Client: The site is a largely helical surface where aromatic rings lie among acidic side chains, so a binder has to cover greasy groups while accommodating charge. The protein is a metal-sulfur cluster assembly factor from Pallidibacillus.

Target: MTIEDKIYEELKFVFDPEFGVSIVDLGYIYQLHVDEQYNVKITMTCISESVQIQDWLKSGVEFAVASVDGIKSVTVELVSEPKWNPSMMKKSIKNELIGIKEK

Starting minibinder: SSVLRPPSRKLRDAAVRLAEREGVPKGAKVRAARERDYVFLRFEGYQIFIFPKSMLRRFIRENQ

Co-folded model of the target and the binder:
């Protein structure tokens, strides 16, 4: 497994508290970059407009990435562009969430 | 390598008790860290638990 693969595997354990779903499956991770010195830069989004939930998720991502052996540093940038939309979700999760949504 | 700072024992123990309420077995191996206003718990096979320090401090007061 690459270091990027190990990072993504750990990020799967960070859950959005409103959806109860992994942020990886929700498509929140827009960019992951690891340099030659193992400094990690993540660009991500969040559906919630709550500053508290945004900060909570950013901190959870920082913890998850920092816990991967070999990582020197973590920078997480929370962005609003491109604006998140349902097509960014993993297909199996999108089907479950659409099914939860009442007509 | 990244170095995660441990929480105080009091905060860690409170966080573990709350995770046990969520179904984590007592005595499960845990990796705990703190950053800014949060305590994090990592148990094998569970989502990462993220607790605000203020929540843990309130829990400690109410359960002494």
């Amino acid at each position: 497994m690459t270091i990027e693969d190990k990072i993504y595997e750990e990020l799967k354990f960070v859950f959005d508290p409103e959806f109860g779903v992994s942020i990886v499956d929700l498509g929140y991770i827009y960019q992951l970059h690891v340099d030659e010195q193992y400094n990690v830069k993540i660009t991500m989004t969040c559906i919630s407009e709550s500053v508290q939930i945004q900060d909570w998720l950013k901190s959870g991502v920082e913890f998850a990435v920092a816990s991967v052996d070999g990582i020197k540093s973590v920078t997480v940038e929370l962005v609003s562009e491109p604006k998140w939309n349902p097509s960014m979700m993993k297909k199996s999760i999108k089907n479950e969430l659409i099914g939860i949504k009442e007509k | 390598s990244s170095v995660l700072r441990p929480p105080s024992r009091k905060l860690r123990d409170a966080a573990v008790r709350l995770a046990e309420r969520e179904g984590v077995p007592k005595g499960a191996k845990v990796r705990a860290a703190r950053e800014r206003d949060y305590v994090f718990l990592r148990f094998e096979g569970y989502q990462i638990f993220i607790f605000p320090k203020s929540m843990l401090r309130r829990f400690i007061r109410e359960n002494q």

Consultant: The structures and binding effects I describe all come from computation, not measurement. Each mutant adds one replacement to the running best, initially your starting design.

Client: Following R36Y, in a binder loop, how does binding compare with the start?

Consultant: It is predicted to be far worse. Arg36 forms salt bridges with the target's Asp55 and Glu62 and a hydrogen bond to Ser59. With tyrosine, no reliable pose emerges. Removing a positive charge beside these acids is a plausible cause.

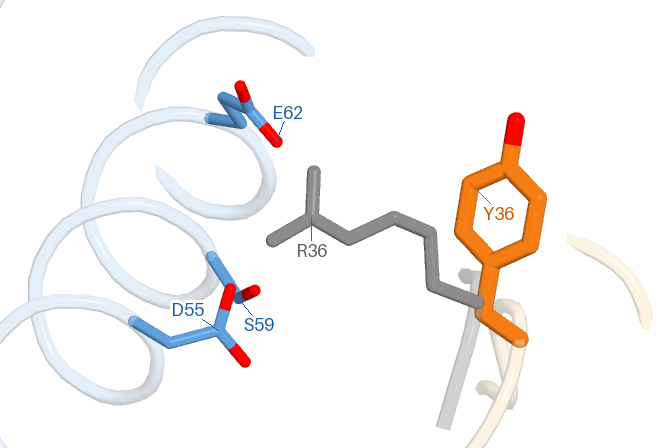
R36Y near target Asp55, Ser59 and Glu62, with the old side chain gray, the new one orange and target residues blue. Here and below, any dashes link polar atoms that lie close in one sampled model; a bond that most other predictions lack is treated as absent in the text.

Client: Tell me if D37N, next along that loop, compromises binding.

Consultant: It doesn't; predicted binding improves, and this becomes the running best. Neither Asp37 nor Asn37 touches the target consistently, so contacts don't explain it. Shedding a negative charge near an acidic surface may help.

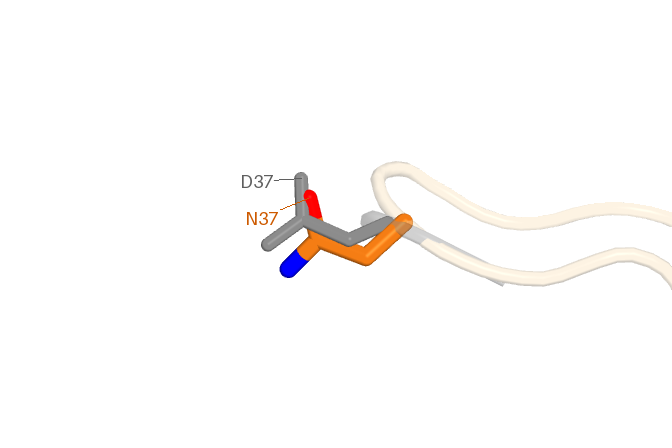
D37N, with no target residue close enough to be drawn.

Client: Is binding diminished in the E35D mutant, in the same loop?

Consultant: No, it is greatly enhanced in the prediction, so we keep Asp35 alongside Asn37. Glu35 hydrogen-bonds to the target's Ser59 and lies near the like-charged Glu62. Aspartate loses that bond and remains near Glu62, while the binder's Leu4 leaves Ala66. The contacts offer no clear reason for the gain.

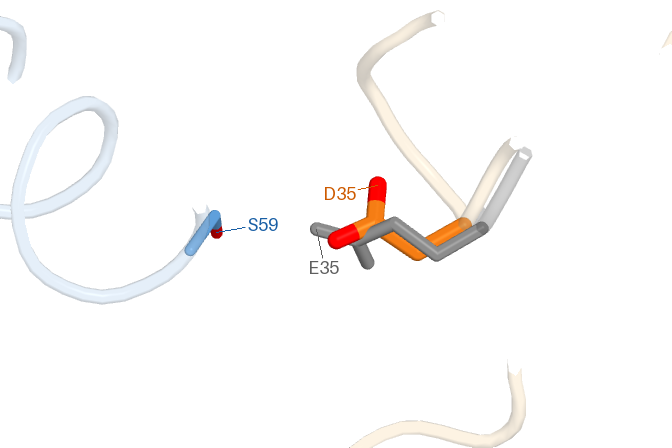
E35D beside target Ser59.

Client: How does I48Q, in another loop, compare with the running best?

Consultant: Its computed binding is far worse. Ile48 rests against the target's Phe13, Phe63 and Ala64, with a backbone hydrogen bond to Phe13. Glutamine keeps that bond and the Phe63 contact, and both touches and hydrogen-bonds to Gly60, but stops packing against Phe13 and Ala64. The binder's Tyr38 also loses its bond to the Trp56 backbone. An amide seems a poor substitute for hydrocarbon here.

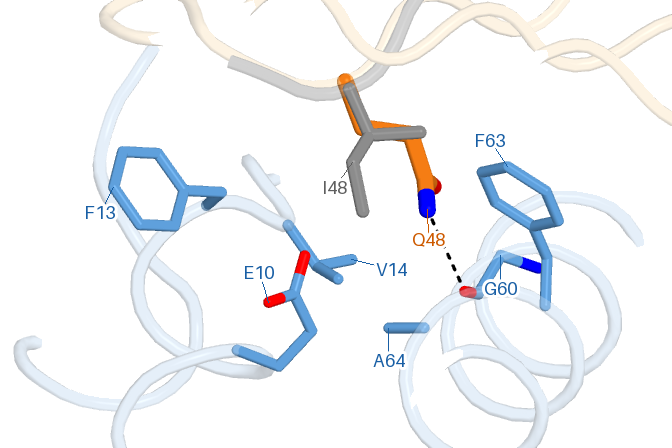
I48Q among target Glu10, Phe13, Val14, Gly60, Phe63 and Ala64.

Client: Tell me whether F40W, on the second strand, compromises binding.

Consultant: Yes, severely, according to the prediction. Phe40 lies against the target's Ser59 and Phe63, whereas the tryptophan mutant has no dependable pose. The larger ring system may not fit against the helix.

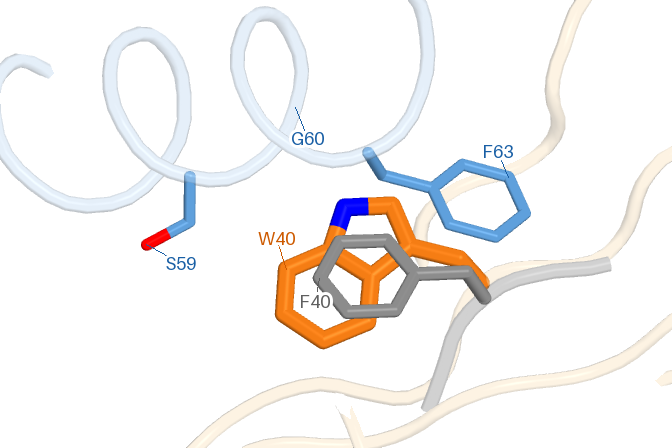
F40W with target Ser59, Gly60 and Phe63.

Client: Is binding diminished with F40L?

Consultant: No, it is predicted to improve, and Leu40 joins the running best. Leucine covers the same Ser59 and Phe63, while the binder's Asp35 gains a hydrogen bond to Ser59 and Asn37 gains one to Asp55. I infer that the smaller side chain lets the neighbouring loop settle against the target.

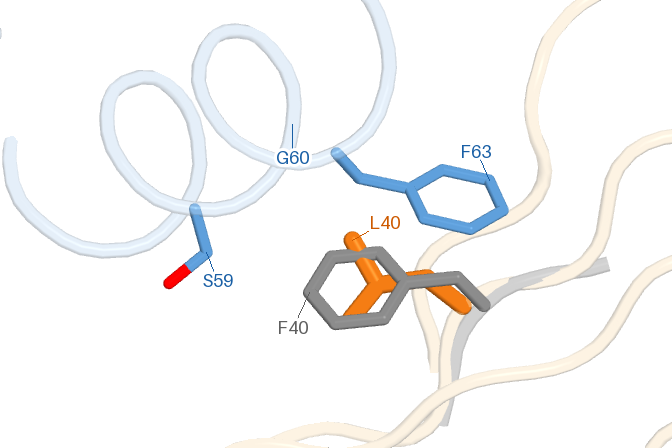
F40L with target Ser59, Gly60 and Phe63.

Client: Following I48M, how does the binder compare?

Consultant: It is expected to bind worse. Methionine preserves the backbone bond and the contacts with the target's Phe63 and Ala64, and reaches Val14 and Gly60, but gives up packing on Phe13. Being hydrophobic is apparently not enough; isoleucine's branched shape may matter too.

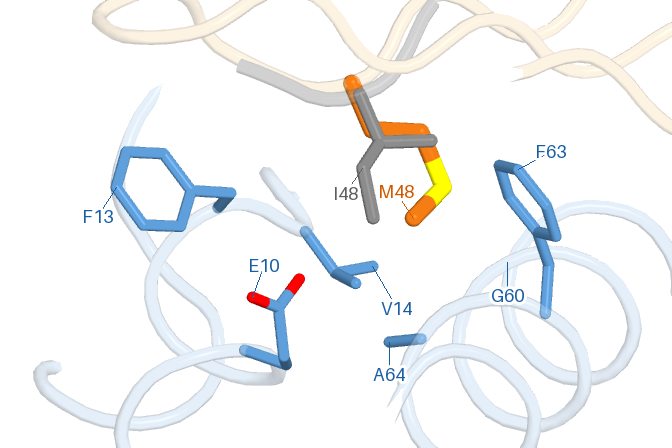
I48M among target Glu10, Phe13, Val14, Gly60, Phe63 and Ala64.

Client: Tell me if A33E, on the first strand, weakens binding.

Consultant: Yes, the predicted loss is large. Ala33 sits against the target's Phe63, and with glutamate the binder finds no convincing placement. A longer, charged side chain probably suits that close, nonpolar contact badly.

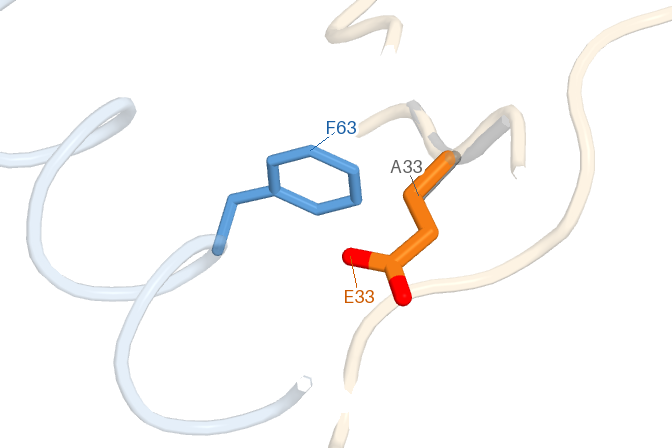
A33E laid onto the earlier design's pose, beside target Phe63.

Client: Is binding reduced in the N37R mutant?

Consultant: No, computed binding is about the same, so Asn37 stays. Arginine exchanges asparagine's hydrogen bond to the target's Asp55 for packing and a salt bridge with that residue. Either partner seems to serve, and a new salt bridge need not bring a gain.

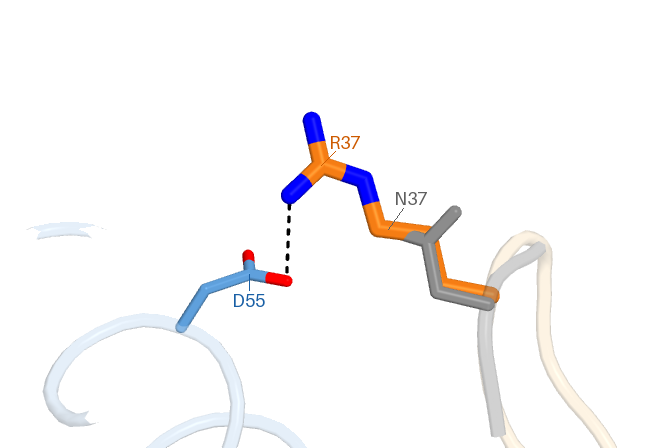
N37R beside target Asp55.

Client: How does R42L, on the second strand, compare with the running best?

Consultant: It is predicted to bind far worse. Arg42 pairs with the target's Glu10 while lying against Phe13 and Phe63; the leucine mutant yields no trustworthy pose. Arginine probably suits this spot by offering both a long surface for the rings and a charge for the acid.

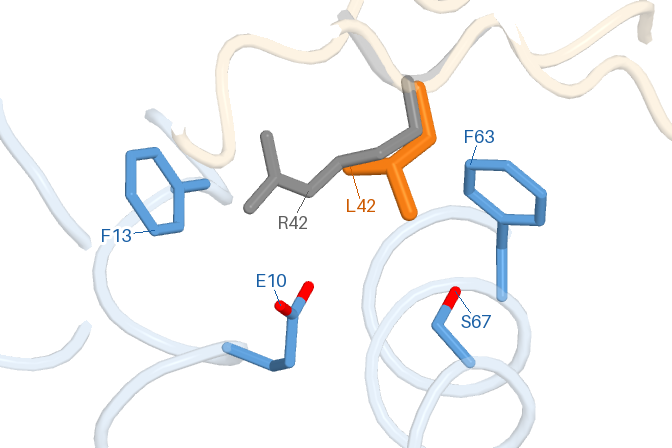
R42L laid onto the earlier design's pose, with target Glu10, Phe13, Phe63 and Ser67.

Client: Tell me if I50P, on the third strand, compromises binding.

Consultant: Yes, modelled binding is weaker. Ile50 touches the target's Trp56 and Gly60, and its backbone hydrogen-bonds to Trp56. Proline retains both interactions with Trp56 but no longer reaches Gly60. Lost coverage, or proline's awkwardness in a strand, could be responsible.

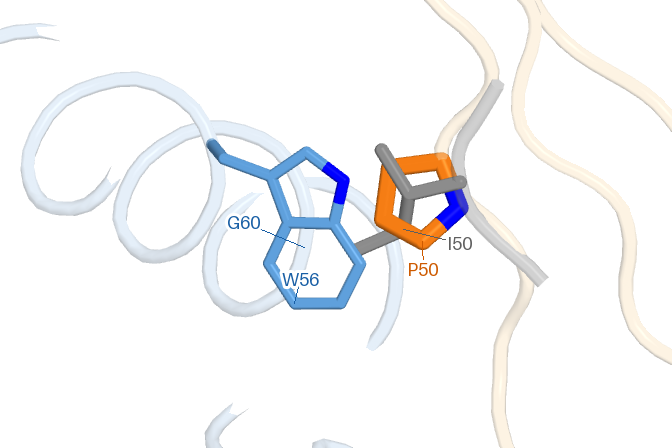
I50P with target Trp56 and Gly60.

Client: Is binding diminished by S2K, in the loop at the binder's amino terminus?

Consultant: No, it is essentially unchanged in the prediction, and we keep serine. Ser2 hydrogen-bonds to the target's Glu62, while lysine makes no lasting contact. The binder's Arg31 also loses its hydrogen bond to Ser67. Neither bond appears critical.

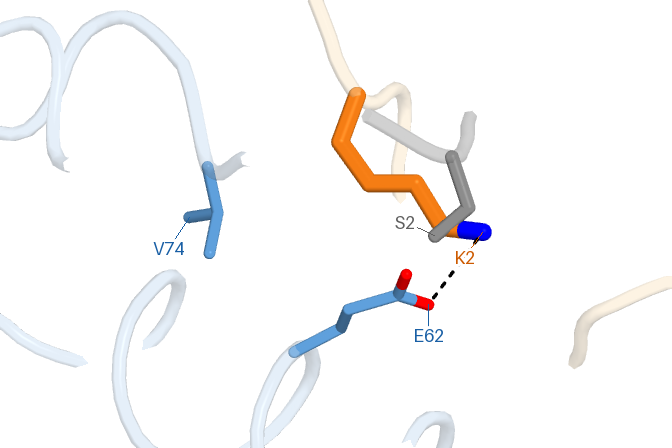
S2K with target Glu62 and Val74.

Client: And following S2H, how does it compare?

Consultant: Predicted binding is comparable, so the running best stands. Histidine also drops the bond to the target's Glu62 and finds no regular partner, which suggests this end contributes little.

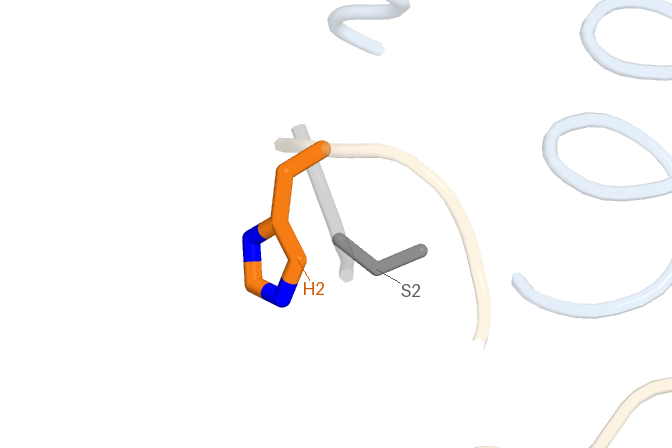
S2H with the old binder laid onto the new pose and no target residue close enough to be drawn.

Client: Tell me whether I48N compromises binding.

Consultant: Yes, it is computed to bind worse. Asparagine keeps the backbone bond and still touches the target's Phe13 and Phe63, but misses Ala64, and the binder's Arg42 comes away from Phe13. Among these side chains only isoleucine packs against Phe13, Phe63 and Ala64 together, which may explain its advantage.

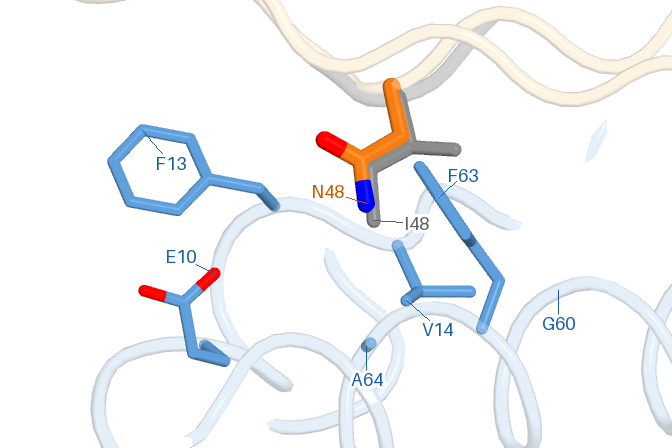
I48N among target Glu10, Phe13, Val14, Gly60, Phe63 and Ala64.

Client: Is binding diminished in the L40P mutant?

Consultant: Yes, the prediction has it greatly diminished. Leucine's contacts with the target's Ser59 and Phe63 give way to an uncertain pose. Proline lacks a backbone amide hydrogen and may disrupt the strand that also carries the binder's Tyr38 and Arg42.

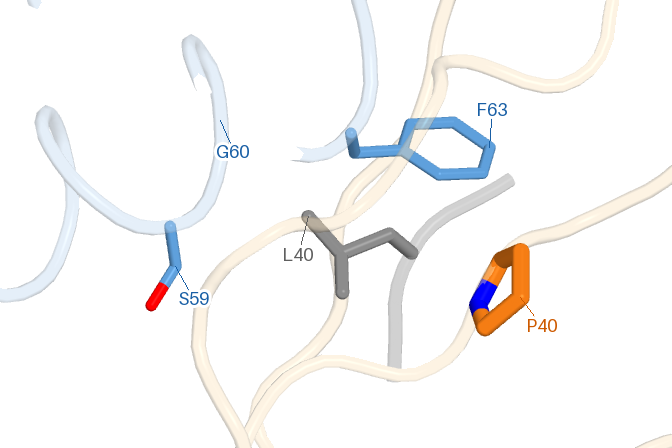
L40P laid onto the earlier design's pose, with target Ser59, Gly60 and Phe63.

Client: How does L40Y compare with the running best?

Consultant: It is expected to bind far worse. Tyrosine still touches the target's Ser59 and Phe63 and adds Gly60. However, the binder's Asn37 loses its bond to Asp55, Tyr38 loses its bond to the Trp56 backbone, and Asp35 moves away from Glu62. As with phenylalanine and tryptophan, bulk may hinder a close fit.

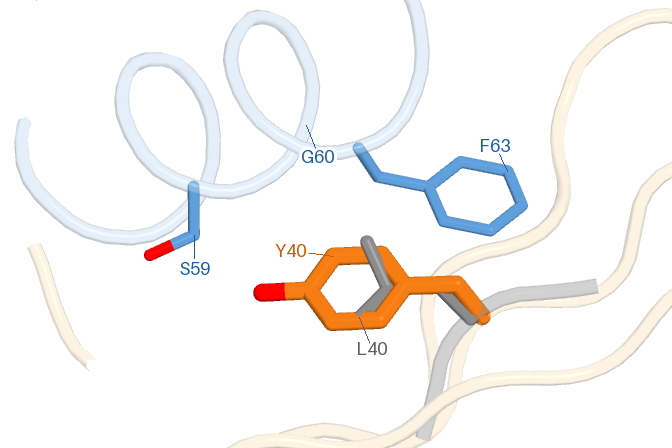
L40Y with target Ser59, Gly60 and Phe63.

Client: Tell me if the loop replacement Q47P compromises binding.

Consultant: No, predicted binding is intact but no better, so Gln47 remains. Both residues lie against the target's Phe15. This contact apparently doesn't need an amide, and the loop seems able to accommodate proline.

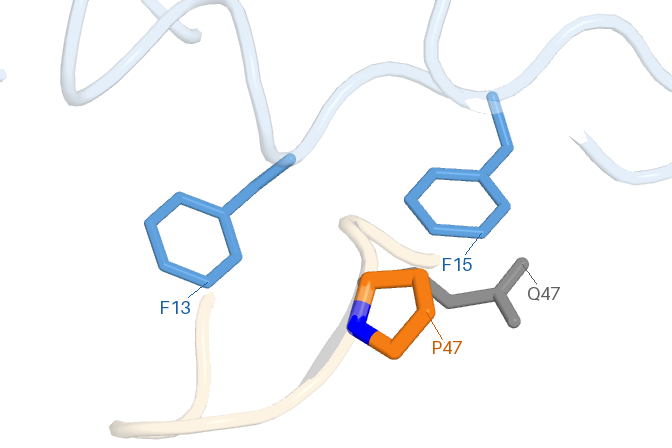
Q47P with target Phe13 and Phe15.

Client: Is binding diminished by D35E, which restores the original residue?

Consultant: Yes, it is predicted to weaken. Glutamate stays near the target's Glu62 and touches Ser59 without aspartate's hydrogen bond. The binder's Asn37 loses its bond to Asp55, and Arg31 trades its contacts with Ser67 for a bond to that residue's backbone. Arg36 regains a salt bridge to Asp55 and Leu4 returns to Ala66, without making up the difference. The shorter acid is favored in both backgrounds, perhaps because it fits this loop more easily.

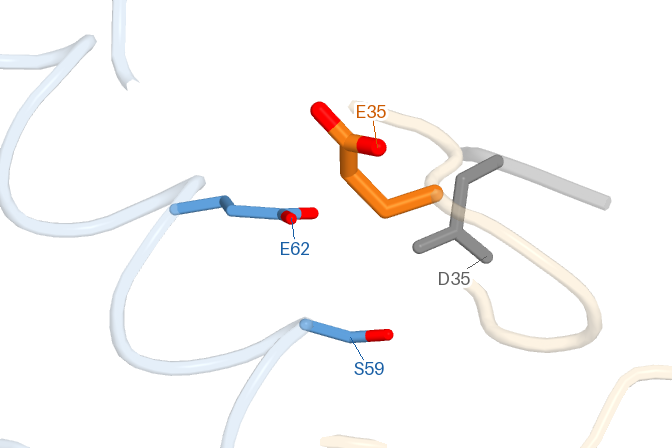
D35E with target Ser59 and Glu62.

Client: Following S2R, how does the binder compare?

Consultant: Computed binding is about the same, and Ser2 stays. Arginine packs against the target's Glu62 and forms a salt bridge in place of serine's hydrogen bond. Pairing with an acid from a probably mobile terminus seems to add little.

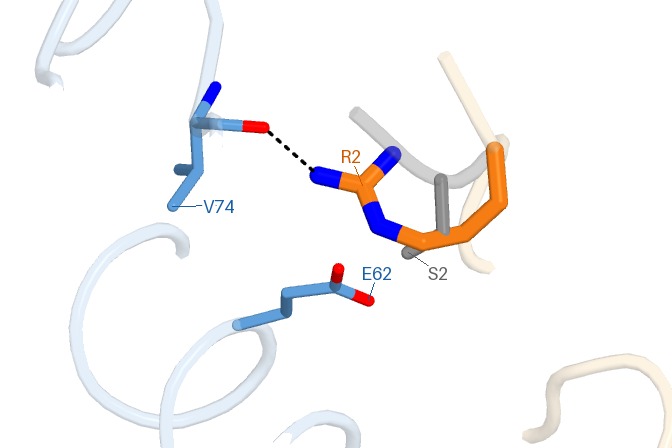
S2R with target Glu62 and Val74.

Client: Which design comes out best overall?

Consultant: The one carrying E35D, D37N and F40L. It is predicted to bind far better than the start, with a confidently modelled interface.

Final design: SSVLRPPSRKLRDAAVRLAEREGVPKGAKVRAARDRNYVLLRFEGYQIFIFPKSMLRRFIRENQ

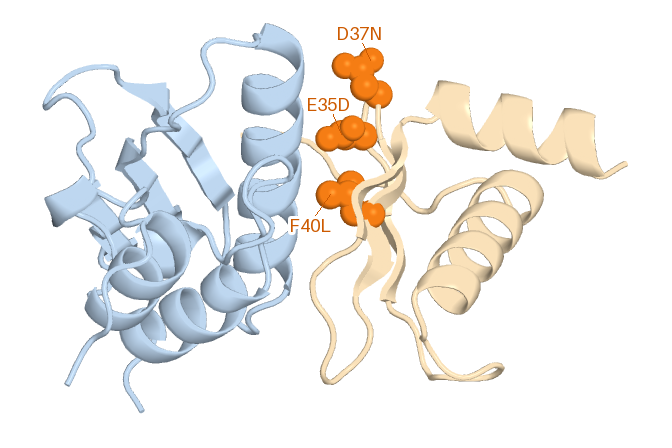
The final complex, with the target pale blue, the binder pale orange and side chains that differ from the start shown as orange spheres.

Client: So what does this target want from a binder?

Consultant: The predictions favor closely fitted nonpolar groups around the target's Phe63, Phe13 and Trp56. On the binder, that means a small Ala33, leucine rather than an aromatic at 40, and isoleucine at 48 and 50. Arg42 spans the phenylalanine rings and pairs with Glu10. Tyr38 packs and hydrogen-bonds around Asp55 and Trp56, though no mutant tests it.

In the loop facing the target's Asp55, Ser59 and Glu62, they favor the shorter acid at 35 and asparagine or arginine at 37. Arg36 is preferred to tyrosine in the starting design, although it has no steady contact in the final one. Positions 2 and 47 tolerate the replacements tried.

They argue against glutamate at 33, leucine at 42, amides or methionine at 48, and proline at strand positions 40 and 50. Added salt bridges at 2 and 37 bring no clear predicted gain, so fit over the aromatic patch looks like the first thing to protect.